# Designing a minibinder for a Frankiaceae protein

The target is a low-complexity protein from the bacterial family Frankiaceae, and the sequence here may be just one of its domains. Its binding site lies on loops bearing serines, tyrosines and charged residues. All structures and binding effects described here come from computation, not measurement.

Target sequence: MVTLWIIAPVLYLHTGGAKADARTAAAATTRLGIMTLAAGLIAFAGVTLNLRETRQANELTRKRDRDTHLRELDEQRTSRYTQAITQLGSVTLDIRLGGIYALARLAKDSPDDQPTVVEVLSAFVRTRSTDPGLRPLPPADGQDPPPRPAPDIRTAVQILARLPGLDDVPRADLDGADLAGPASLARLVLTNADLRNVVLSGADLTGARLDGANLTGATLGANLAYARLEGANLTGASLYGANLTGARLDGANLTGASLYGANLTGARLDGANLTGADLNRASLRVAKLHGANLTDAELGRTNLTDTELHGADLSGVRRLMQGQVDVALGDERTRLPEEPDKIVRPAGWPPPAPEEEV

Starting binder: MSALDRIFDEAERAVEKGARRRSDSDALDNLEDDLDSIWQRFNERYDARAGDMFGKFMKKVFKMFERGADLDELKDEVRDFRRKIERELR

The binder is a helical protein of 90 residues, so any higher residue number belongs to the target. Initially, acidic side chains on its helix 2 pair with the target's Arg281, Arg301 and Arg319, while helix 3 lies along Ser201, Tyr240 and Tyr260. Each mutant is made from, and compared with, the best design so far, called the parent.

## 1. Asp52Glu and Lys56Arg

How do Asp52Glu and Lys56Arg affect recognition of the target?

Prediction: Recognition suffers, and the parent stays.

In the parent's helix 3, Asp52 hydrogen-bonds to the target's Ser201, and Lys56 rests against Tyr240. Both changes preserve charge but enlarge the side chain. The mutant cannot be placed reliably on the target, and either change could be responsible.

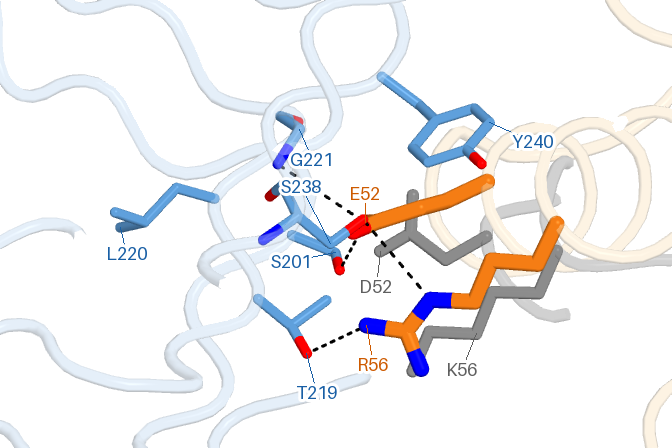
Asp52Glu and Lys56Arg with target Ser201, Ser238 and Tyr240, showing old side chains in gray, new ones in orange and target residues in blue. These views use one predicted model apiece and draw its polar contacts as dashes; only those that persist from model to model count as bonds in the text.

## 2. Arg22Ala, Lys56Glu and Lys59Arg

With Arg22Ala, Lys56Glu and Lys59Arg, is binding tightened or loosened?

Prediction: Tightened, by the look of it. This becomes the parent.

Position 56 trades its contact with Tyr240 for a hydrogen bond to Ser238, whose hydroxyl suits a carboxylate. Lys59 hydrogen-bonded to Ser258 and touched Tyr240 and Asp278, whereas Arg59 simply leans on Ser258. Loop position 22 makes no lasting contact, and the binder's Arg49 loses its salt bridge to Asp175. The new hydrogen bond may help, but no change is tested alone.

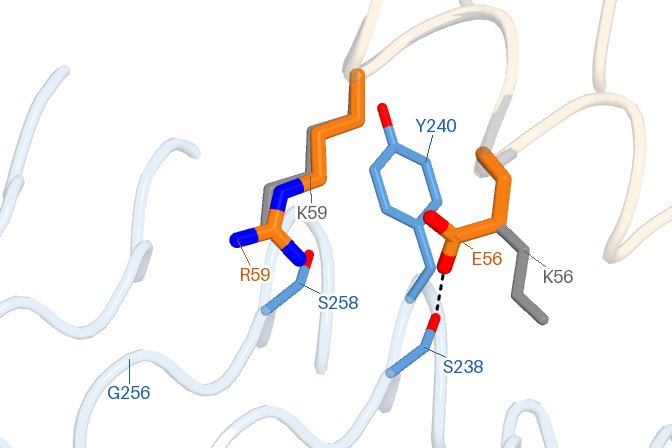
Lys59Arg and Lys56Glu with target Ser238, Tyr240 and Ser258, the old binder superimposed on the new pose.

## 3. Leu31Phe, Asp52Glu and Phe57Glu

Do Leu31Phe, Asp52Glu and Phe57Glu give the target a stronger partner?

Prediction: Yes, a stronger one, and all three carry forward.

Glu52 keeps the hydrogen bond to Ser201 and adds bonds to Ser238 and the backbone of Leu220 and Gly221. Its extra methylene plausibly lets the carboxylate reach this polar pocket. Positions 31 and 57 have no steady target contact, though they could influence how the helices sit. Salt bridges also appear from Glu32 to Arg301 and from Arg59 to Asp278. Glu52 appeared in mutant 1 too, so its effect seems to depend on the changes around it.

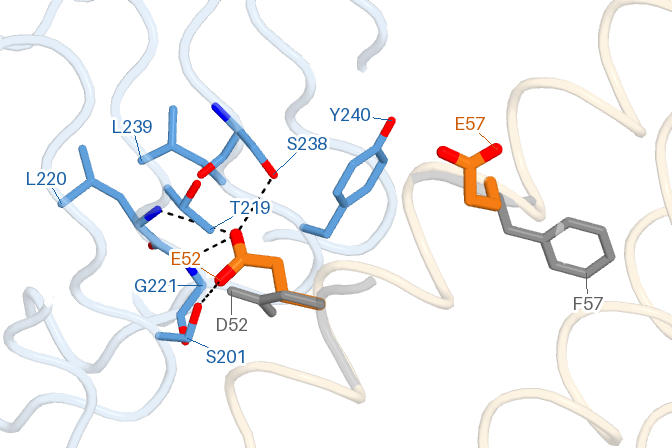
Asp52Glu and Phe57Glu with target Ser201, Leu220, Gly221 and Ser238.

## 4. Asp47Tyr and Arg59Lys

What do Asp47Tyr and Arg59Lys do to recognition?

Prediction: It suffers badly. The parent is kept.

The parent's Arg59 lies against Tyr240 and Tyr260 while pairing with Asp278, a good setting for a flat, charged guanidinium group. The mutant has no dependable pose. Yet the starting binder accommodates Lys59, so the cause could also be loop position 47, although Asp47 makes no steady target contact.

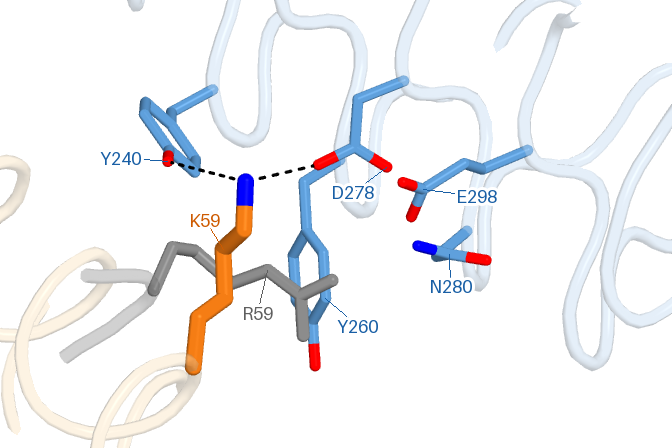
Arg59Lys with target Tyr240, Tyr260 and Asp278.

## 5. Arg49Lys, Glu52Met and Phe62Tyr

Do Arg49Lys, Glu52Met and Phe62Tyr tighten or loosen binding?

Prediction: They loosen it greatly, and are dropped.

In the parent's helix 3, Arg49 pairs with Asp178 and Phe62 touches Arg319. Their replacements are conservative, but methionine cannot reproduce the hydrogen bonds of Glu52. That makes it the likeliest suspect, though no trustworthy complex emerges to check.

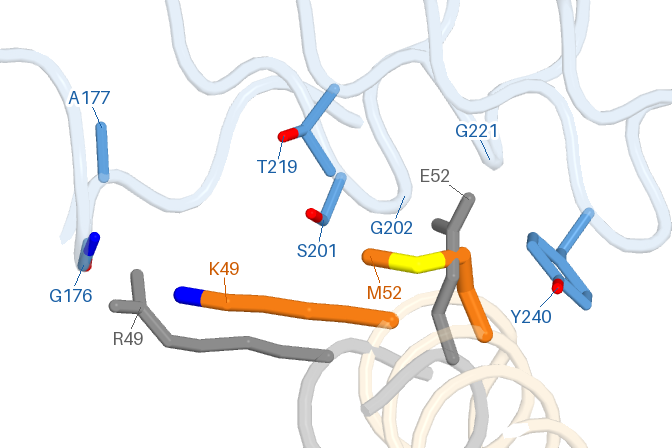
Glu52Met and Arg49Lys with target Ser201, Thr219 and Gly221.

## 6. Ala48Asn and Glu52Leu

Is the binder a stronger partner with Ala48Asn and Glu52Leu?

Prediction: No, a much weaker one. The parent stands.

Ala48, on helix 3, sits against Ser201, where asparagine may be too large. Leucine at 52 offers nothing to the hydroxyls and backbone groups that bond to glutamate. Either could explain why the binding position becomes uncertain.

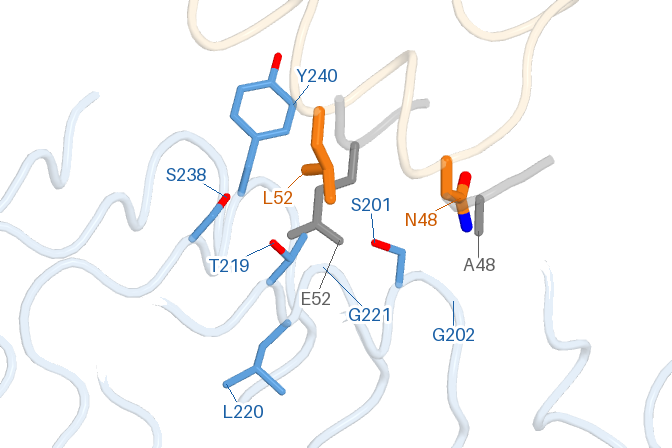
Glu52Leu and Ala48Asn with target Ser201, Leu220, Gly221 and Ser238.

## 7. Arg49Ser and Glu56Gly

How is recognition affected by Arg49Ser and Glu56Gly?

Prediction: It looks essentially the same, so the parent remains.

Position 49 gives up its salt bridge with Asp178, but escapes the like-charged Arg135 and gains a hydrogen bond to Asp175. Gly56 loses the bond to Ser238 and only grazes Tyr240. Either the gains and losses cancel, or neither original side chain is essential.

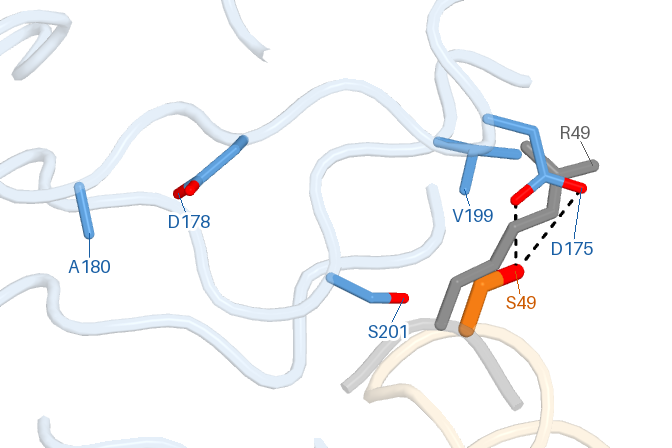
Arg49Ser with target Asp175, Asp178 and Val199.

## 8. Asp29Glu and Glu32Ile

With Asp29Glu and Glu32Ile, does the grip tighten or loosen?

Prediction: It loosens sharply. Neither change is kept.

On the parent's helix 2, Asp29 and Glu32 both form salt bridges with Arg301 and Arg319. Isoleucine removes a negative charge from this positive patch, and glutamate lengthens the other side chain. The lost charge is the more obvious explanation, but the mutant's placement is too uncertain to tell.

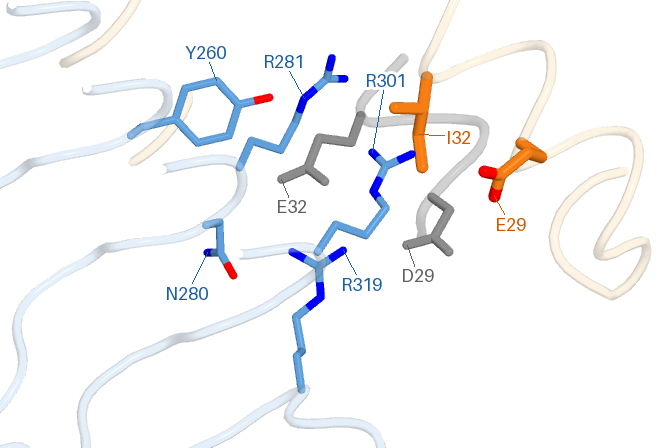
Glu32Ile and Asp29Glu with target Arg281, Arg301 and Arg319, the mutant superimposed on the parent's pose.

## 9. Ala48Ile, Glu52His and Glu56Leu

Would Ala48Ile, Glu52His and Glu56Leu make a stronger partner?

Prediction: No, a far weaker one, leaving the parent in place.

No convincing pose is found. Histidine can hydrogen-bond, but its ring probably cannot mimic the Glu52 carboxylate, and Ile48 adds bulk beside Ser201. Leu56 cannot bond to Ser238, though mutant 7 suggests that this loss alone is tolerable.

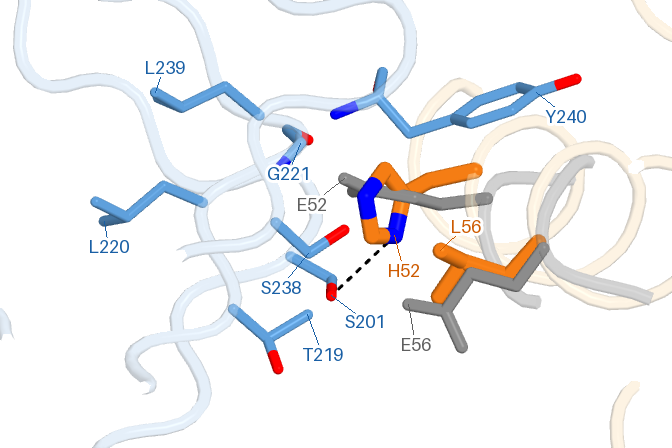
Glu52His and Glu56Leu with target Ser201, Ser238 and Tyr240.

## 10. Asp33Ser, Ala48Met and Glu52Phe

What happens to recognition with Asp33Ser, Ala48Met and Glu52Phe?

Prediction: It deteriorates severely, and the parent is retained.

Ser33 removes the helix 2 charge that pairs with Arg281 and Arg301, while Met48 and Phe52 bring large nonpolar groups to the polar surface around Ser201. With both helices altered and no reliable complex, the blame cannot be divided.

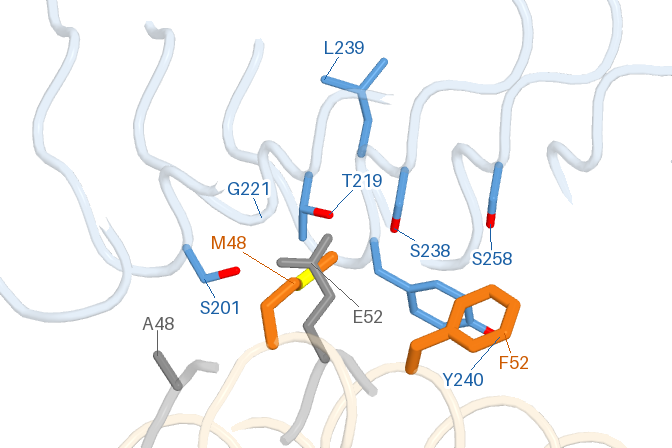
Glu52Phe and Ala48Met with target Ser201, Thr219 and Ser238.

## 11. Gly18Ala and Phe81Asn

Is binding tightened or loosened by Gly18Ala and Phe81Asn?

Prediction: Tightened, it seems. This is the new parent.

Neither position 18, in helix 1, nor 81, in helix 4, steadily touches the target. Elsewhere, Glu56 gains a hydrogen bond to Ser258 and Lys63 meets Asp278, while Glu52 leaves Tyr240. Alanine favors helices more than glycine does, so a subtle adjustment of the fold is one possible cause.

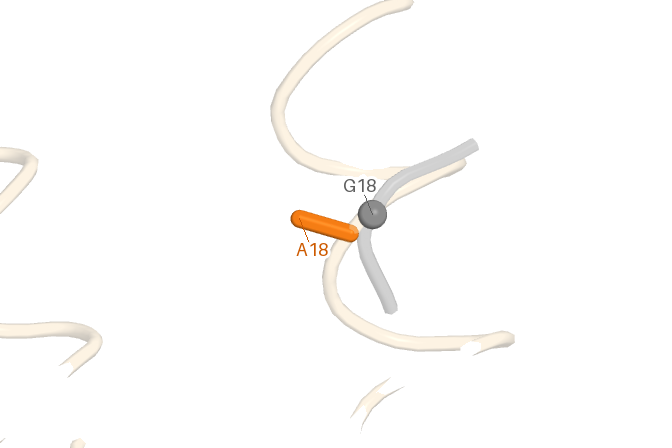
Gly18Ala, with no target residue near enough to draw.

## 12. Phe62Gln and Glu66Trp

Does the target gain a stronger partner from Phe62Gln and Glu66Trp?

Prediction: No, a weaker one. The parent stays.

On helix 3, Glu66 pairs with Arg318, despite the nearby like charge of Glu298. Trp66 can only rest against that arginine. Position 62 merely shifts from brushing Arg319 to brushing Tyr260. Arg59 gains a salt bridge with Glu298 but leaves Tyr240, and Glu32 leaves Tyr260. The losses may outweigh the gain.

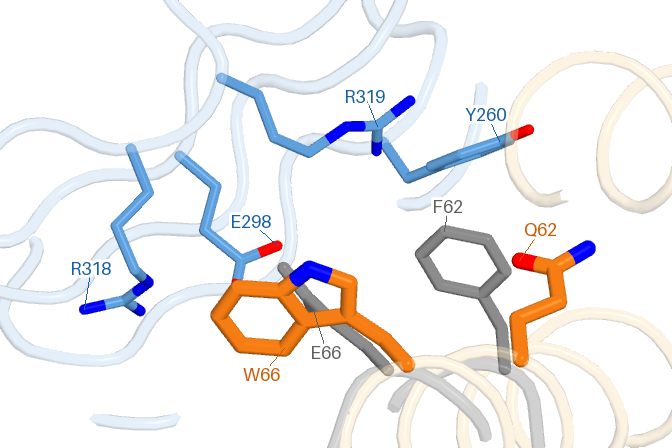
Glu66Trp and Phe62Gln with target Tyr260, Glu298, Arg318 and Arg319.

## 13. Asn43Ser and Glu77Gln

How does recognition respond to Asn43Ser and Glu77Gln?

Prediction: It improves, and this mutant becomes the parent.

Positions 43, in helix 2, and 77, in helix 4, have no lasting target contact before or after. The contacts do not explain this result.

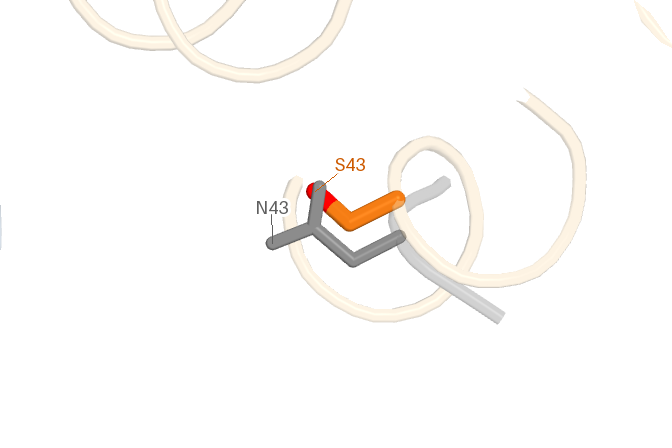
Asn43Ser, with no target residue within drawing range.

## 14. Glu52Asp and Gly55Val

With Glu52Asp and Gly55Val, is binding tighter or looser?

Prediction: Looser, by the look of it, so both are dropped.

The shorter Asp52 still bonds to Ser201 and the Gly221 backbone but misses Ser238 and Leu220. Its neighbor on helix 3, Val55, presses on Tyr240, which glycine hardly touched, and Trp39 gains contact with Tyr260. Glu56, however, loses its bonds to Ser238 and Ser258. Added packing apparently fails to repay the lost hydrogen bonds, whether shorter reach or valine's bulk causes the loss.

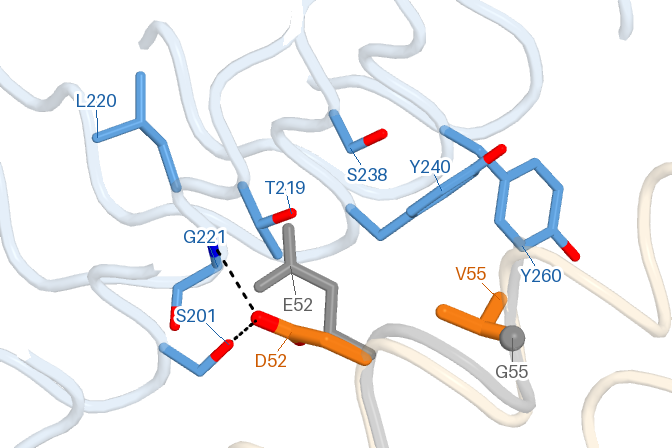
Glu52Asp and Gly55Val with target Ser201, Leu220, Gly221, Ser238 and Tyr240.

## What this target wants

The best design is mutant 13, which also carries the changes from mutants 2, 3 and 11. It is predicted to bind far better than the starting binder, with a confidently modelled interface.

Final binder: MSALDRIFDEAERAVEKAARRASDSDALDNFEDDLDSIWQRFSERYDARAGEMFGEEMRKVFKMFERGADLDELKDQVRDNRRKIERELR

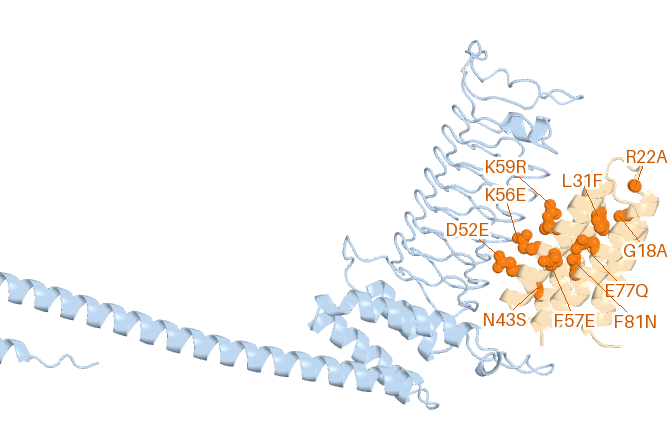
The final complex, with the target in pale blue, the binder in pale orange and side chains that differ from the start as orange spheres.

The predictions favor an acidic helix 2, with Asp29, Glu32, Asp33 and Asp36 facing the target's Arg281, Arg301 and Arg319. On helix 3, they favor glutamate at 52, long enough to reach Ser201, Ser238 and the Leu220 and Gly221 backbone. Arg59 suits Tyr240, Tyr260 and Asp278, supported by Trp39 on Tyr240 and Lys63 on Asp278. Glu56 bonds to the target's serines, though it and Arg49 appear more replaceable.

The predictions disfavor nonpolar or ring-shaped side chains at 52, anything bulkier than alanine at 48, and removing the acids at 32, 33 or 66. Each of these was tried alongside other changes, so the individual lessons remain inferences. Positions away from the interface also deserve attention, since changes there improve predicted binding without touching the target.